Antibody Fv designs against a Methanobacterium repeat domain

The site on this bacterial repeat domain-containing protein from Methanobacterium posed a mixed chemical problem. Its strands and loops set aliphatic and aromatic side chains among amides, threonines and an arginine, so a binder had to cover greasy surface while satisfying polar groups and exposed backbone.

Target sequence: MTCQVRIHAGDNGSVSPQGEFEVEQSSHVYILAEPEPGYQVEMWYINGNQLYGGTKQFRVTAINNELEIRVTFSRTQ

Starting Fv: VH: QVQLQQSGPGLVKPSQTLSLTCAISGDSDSGGIKIRNWIRQSPSRGLEWLGRIYLVIEGLNDYALSVKSRITINPDTSKNQFSLQLNSVTPEDTAVYYCAREERSEDSESAIWGQGTLVTVSS VL: DIQMTQSPSSLSASVGDRVTITCRASQTVSHKLAWYQQKPGKAPKLLIYAASNLQSGVPSRFSGSGSGTDFTLTISSLQPEDFATYYCQQNYSGYTFGQGTKVEIK

Predicted complex (target, then binder):
């Protein structure tokens, strides 16, 4: 069984890995955001759900058939 | 259906650690994002969210600033349970403590709370 | 930190009345606004999520509206069992509850 993974970043930063790929179910996906200078992580969205802002990295376990991850950035001030 | 049962002592002395456990029964996997919360309620501060964890996401634990230095929330997925530890309590920590099971999908949210545990912090 | 302010803090109404409770956020929470009902001695119960979606098992006399910073809970025809305190809660960024609105039945 596989999980379709899509990861992308909004303006003013980047995310690693990015793009579309597949992983095996129960695999770990390690996510790192890199805001541009003067910016910070504003919010993470997983499968359309707004979750938590502020952290640059986390690990997610692929237990669904699809995993969509999006990150947004805001100015630090 | 889904039920949350809280357990733990209702009386804690100042400077000790408040410890509570929440057990979930009747749970089903809907494929959504699984969130576990602790909330407390007192006459002076009303409802106060303390923190949350995400069951399949490590690194996104989130705690309220007011308790961040003293709080730990841990899952025990083998027992479908999660716990609260609040260190160095004072009488200001006297409240009814609730656990909550939350699940989010693209089109829906659900939240089910435990029965509440009155915890009194006094000598 | 997003502050949630409810109005009024309390009200008295008769059975059959239309009751409106408002909730204002200090910054936009989009549609990420929930309404809870709490009866004395009980845990809060989710009534409405995402501003306007009625939770399963909740009577249709309850409705929610709004987006951004201003939200309303309406009880179209107040019933005796609606004596409770009502809370709004944003879940856009962290969780913050309003201070509550106590509804008393005359």

HC and LC denote the binder's heavy and light variable domains, each numbered sequentially. The structures, and the consequences of every change, were computed rather than measured. Each mutant was made from and compared with the template, the best design up to that point.

At the start, CDR-H2 ran along a target strand, with HC V56 and E58 making backbone hydrogen bonds to target T61 and R59. HC I33, Y54, I57 and L60 covered the nonpolar surface around target I46, L51, F58 and V60.

HC E58A/R104L was a poorer predicted binder. HC E58 had formed a salt bridge with target R59, while HC R104 in CDR-H3 had rested on target N49 and hydrogen-bonded to the Q50 backbone. Neither new side chain could make such polar bonds, but no reliable pose emerged and the two effects could not be separated.

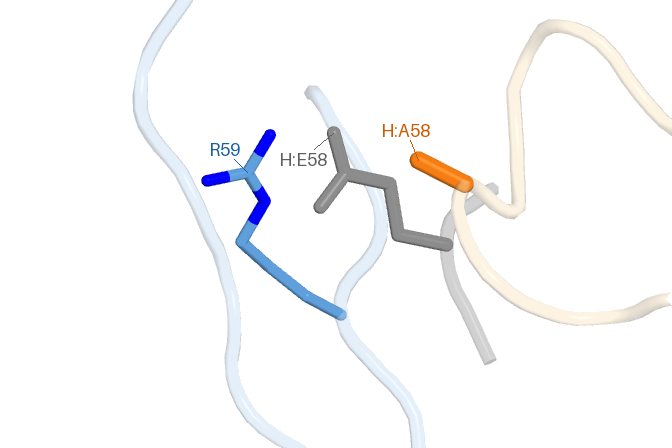
HC E58A laid onto the template's pose beside target R59, with the old side chain gray, the new one orange and target residues blue. Dashes in these pictures mark polar contacts in a single prediction; the description keeps to bonds found in a majority of the models.

HC G31N/E58Q was predicted to impair binding. The backbone of HC G31 in CDR-H1 had bonded to target N64, and asparagine may have restricted that loop. Glutamine kept the reach of HC E58 without its charge. The pose was uncertain, leaving either change a possible cause.

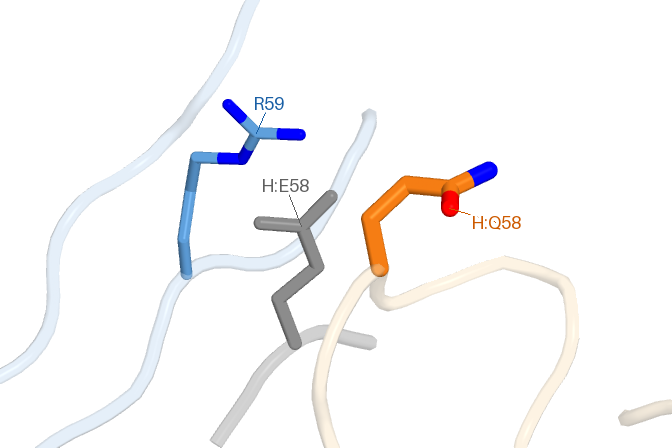
HC E58Q laid onto the template's pose beside target R59.

HC I57V with LC S93A gave a poorer predicted binder. HC I57 had nestled against target I46, F58 and V60, whereas LC S93 in CDR-L3 had only grazed target Q50. The shorter valine might have underfilled the hydrophobic patch, though the mutant could not be placed reliably and neither change was isolated.

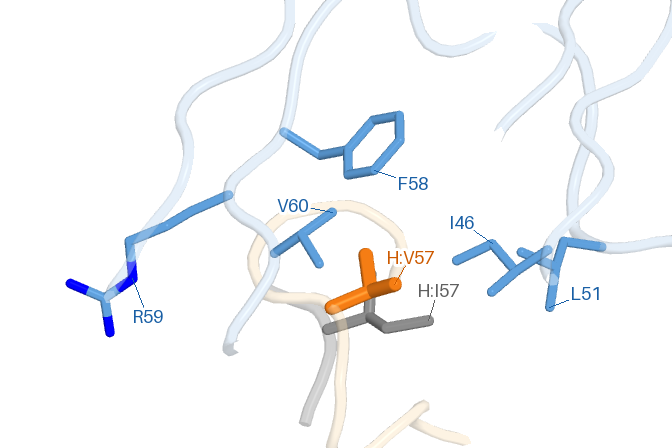
HC I57V with target I46, L51, F58, R59 and V60.

HC L55Y was predicted to improve binding and became the template. The CDR-H2 leucine had made no consistent contact, and the tyrosine just reached target I63. Neighboring HC Y54 gained a hydrogen bond to the target Y52 backbone, while HC G31 lost its bond to target N64 and LC Y92 let go of target Q50. The benefit may have come from reseating the loop as much as from the ring's own contact.

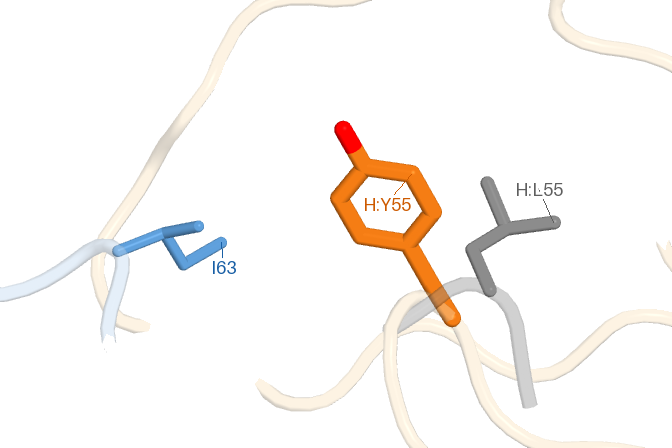
HC L55Y with target I63.

HC S30A was a much better predicted binder and was carried forward. Serine in this CDR-H1 position had brushed target N64, alanine brushed both I63 and N64, and the HC G31 backbone bond to N64 returned. A small nonpolar group perhaps sat more comfortably beside the isoleucine, although the contact differences were modest for so large a gain.

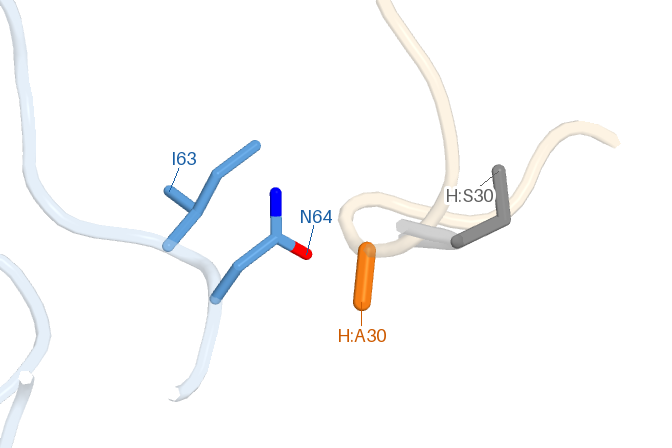
HC S30A with target I63 and N64.

HC A30P/E109Q was predicted to impair binding severely. Proline kept only the light touch on target N64, and HC Q109 in CDR-H3 grazed target Y52 where glutamate had made no lasting contact. The pose shifted, with more packing by HC I57 and E58, but HC Y55 left target I63 and both HC D62 and LC Y92 lost interactions with target Y52. Proline may have distorted CDR-H1, but its share of the loss was unresolved.

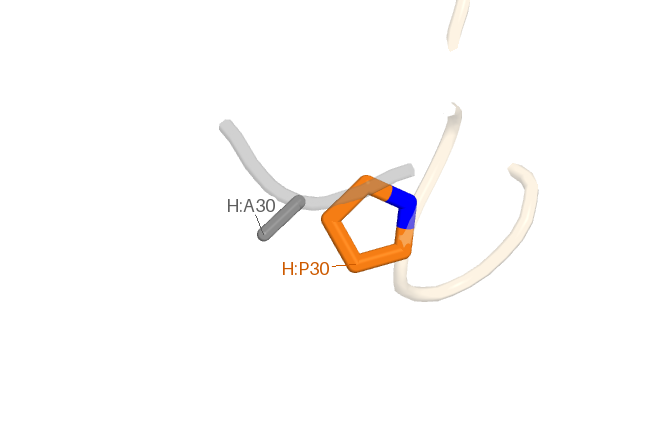
HC A30P with the old binder laid onto the new pose and no target residue near enough to draw.

LC K32I made a far poorer predicted binder. The CDR-L1 lysine had lightly touched target Q50, and isoleucine found no stable partner. Again HC I57 and E58 gained packing while HC Y55 left target I63 and HC D62 left target Y52. A long, polar side chain seemed to suit this edge, though its faint contact hardly explained the size of the effect.

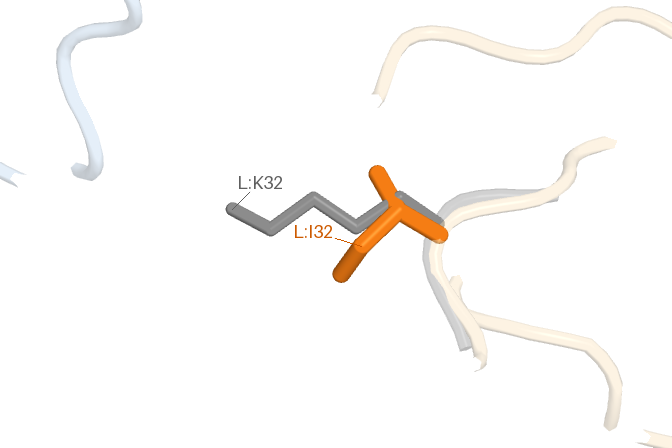
LC K32I with the old binder laid onto the new pose and no target residue near enough to draw.

LC G94P was predicted to impair binding greatly. Glycine had made no regular contact, and proline merely skimmed target Y52. The contacts offered little explanation, but CDR-L3, with its other residues unchanged, may have accommodated the rigid ring badly.

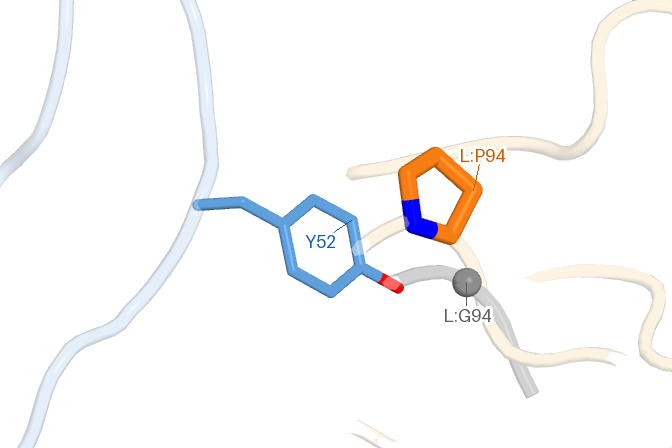
LC G94P with target Y52.

HC E58A with LC S93G was a much poorer predicted binder. Alanine removed the charge that paired with target R59, and glycine removed a side chain at a position grazing target Y52. No dependable pose was found. Every mutant lacking HC E58 had fared worse, which pointed to the salt bridge, although each had carried a second change.

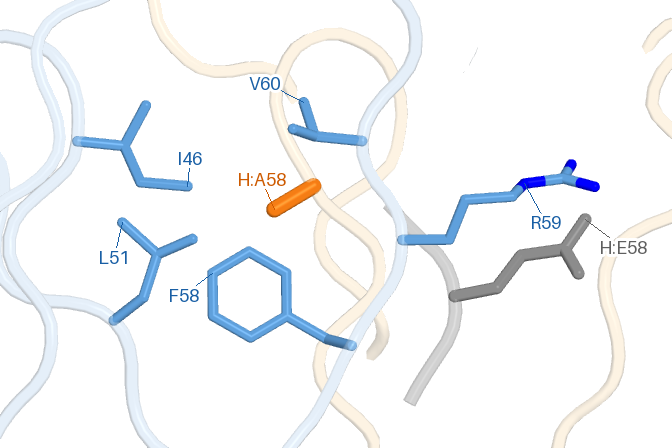
HC E58A laid onto the template's pose with target I46, L51, F58, R59 and V60.

HC L60K/S105A was predicted to impair binding sharply. HC L60 had lain against target L51, T55 and F58, while HC S105 in CDR-H3 had scarcely reached target N49. Placing a charge on that largely nonpolar surface was the likelier problem, but the paired changes and an unreliable pose left this an inference.

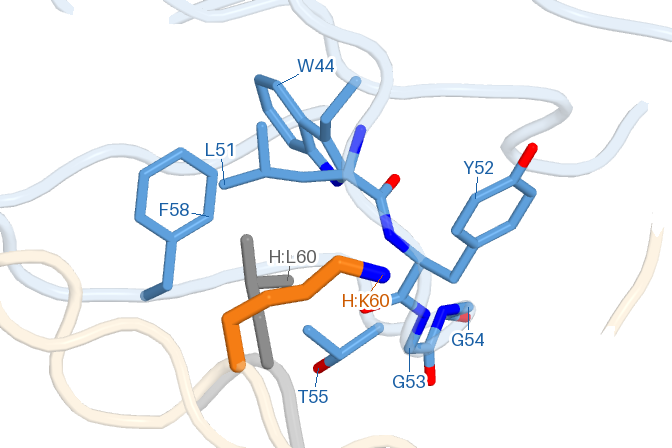
HC L60K laid onto the template's pose with target W44, L51, Y52, G53, G54, T55 and F58.

HC R104W proved a far poorer predicted binder. Arginine had only skimmed target N49 in this template, and tryptophan packed against it. The added contact did not explain the loss, though a bulky aromatic ring may have been a poor match for the amide-rich surface.

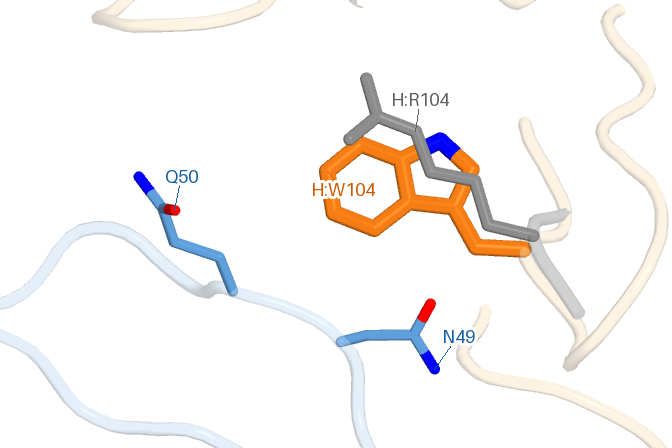
HC R104W with target N49 and Q50.

LC Y92G left predicted binding about the same and was not kept. The backbone hydrogen bond from this position to target Y52 gave way to a light touch, while LC S93 moved against Y52. One contact apparently made up for the other, suggesting that the LC tyrosine ring was dispensable.

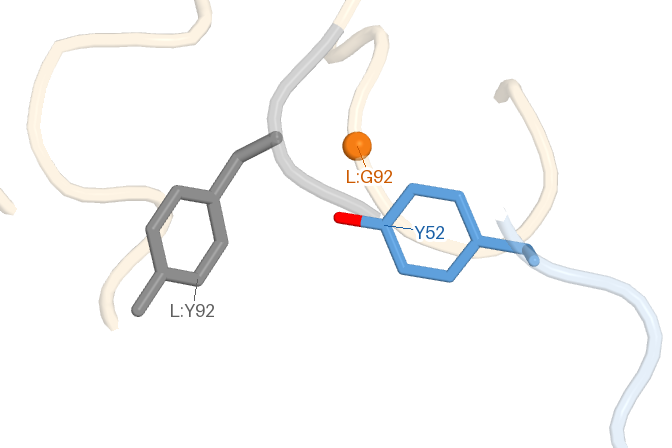
LC Y92G with target Y52.

HC I33R was predicted to impair binding heavily. The CDR-H1 isoleucine had packed against target I46 and N49. Arginine bonded to the target N47 backbone, and its own backbone bonded to target N49, but in a different pose. These polar bonds apparently could not replace compact hydrophobic packing.

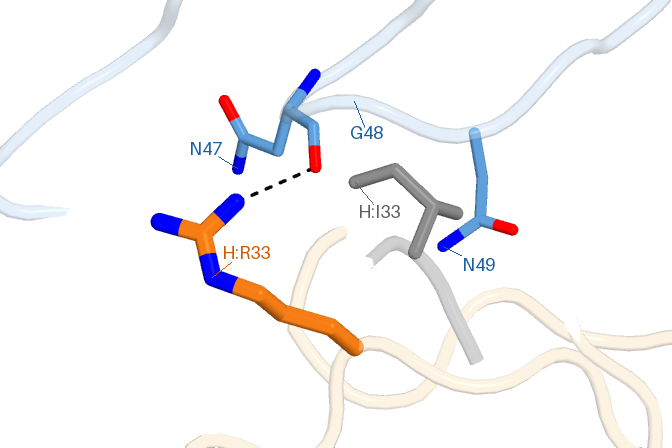
HC I33R with the old binder laid onto the new pose, showing target N47, G48 and N49.

LC Y92G/G94P was a better predicted binder and became the template. LC G92 again gave up the backbone bond to target Y52, and LC P94, like the glycine before it, had no persistent contact. However, LC S93 packed against target Y52 and LC K32 gained a hydrogen bond to it. Separately, these changes had been neutral and strongly unfavorable, so the gain required the pair. Glycine at 92 may have given the loop the freedom to accept proline at 94.

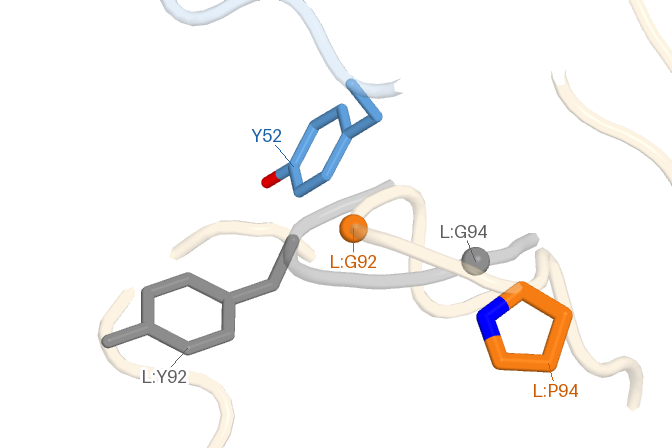
LC Y92G/G94P with target Y52.

HC V56N/S105R was predicted to impair binding. Asparagine kept the backbone pairing with target T61 and the packing on I63, but exchanged valine's packing on T61 for another hydrogen bond to its backbone. HC R105 lost serine's faint contact with target N49. Valine's branched, nonpolar shape may have suited the strand better, though the arginine could also have been responsible.

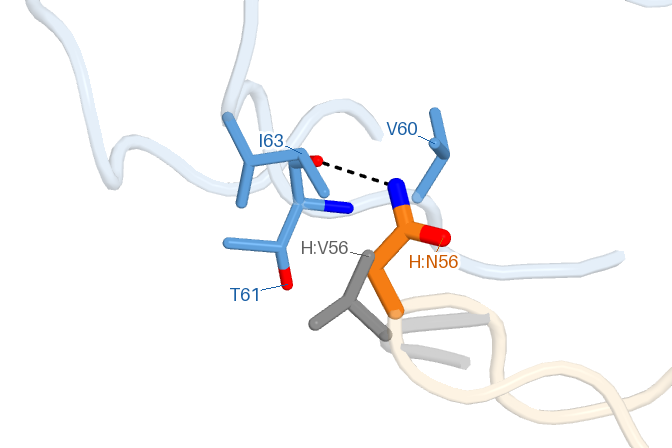
HC V56N with target V60, T61 and I63.

HC N61I was a much poorer predicted binder. This CDR-H2 asparagine had only grazed target G53, and the mutant had no trustworthy pose. So slight a contact did not account for the loss, which might have reflected a role in shaping the loop.

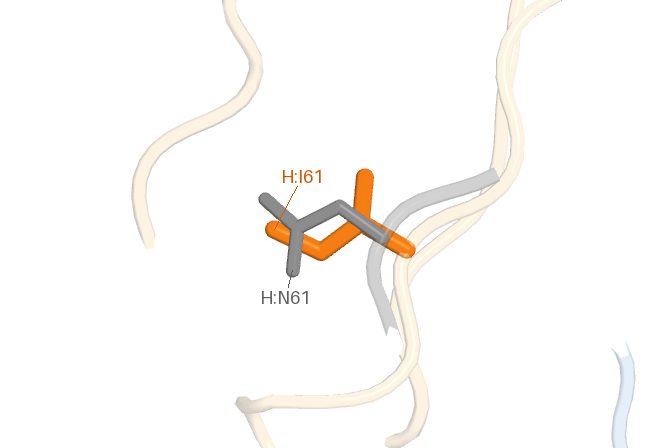
HC N61I laid onto the template's pose, with no target residue near enough to draw.

The best design overall combined HC S30A/L55Y with LC Y92G/G94P. It was a far better predicted binder than the starting Fv, and its interface was modelled with confidence.

Final Fv: VH: QVQLQQSGPGLVKPSQTLSLTCAISGDSDAGGIKIRNWIRQSPSRGLEWLGRIYYVIEGLNDYALSVKSRITINPDTSKNQFSLQLNSVTPEDTAVYYCAREERSEDSESAIWGQGTLVTVSS VL: DIQMTQSPSSLSASVGDRVTITCRASQTVSHKLAWYQQKPGKAPKLLIYAASNLQSGVPSRFSGSGSGTDFTLTISSLQPEDFATYYCQQNGSPYTFGQGTKVEIK

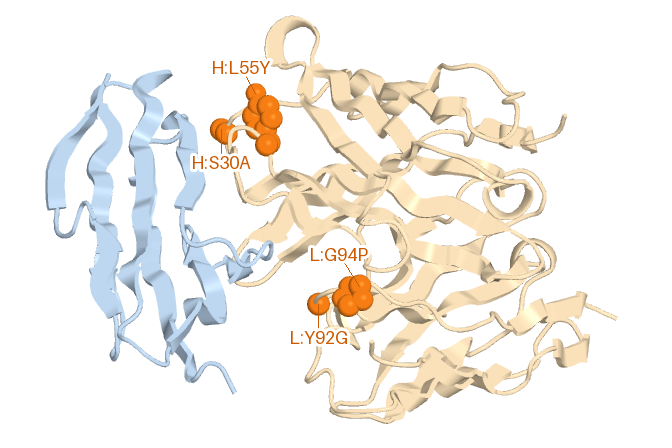
The final complex, with the target pale blue, the binder pale orange and side chains differing from the start as orange spheres.

The predictions favored a CDR-H2 that paired with the target backbone through HC V56 and E58, with an acidic side chain facing target R59. They favored aliphatic residues at HC 33, 56, 57 and 60 against target I46, L51, F58, V60 and I63, together with HC Y54 on target L51, and tyrosine at HC 55 and alanine at HC 30 near target I63. Target Y52 was held by HC R52, Y54 and D62 and by LC S93 and K32, whose long polar side chain also bonded to target Q50. The changes to avoid were arginine at HC 33, tryptophan at HC 104, isoleucine at HC 61 or LC 32, and proline at LC 94 without glycine at LC 92. Less certainly, since they were only tried in pairs, the predictions also disfavored neutralizing HC E58, shortening HC I57, placing proline at HC 30, and making HC 56 or 60 polar.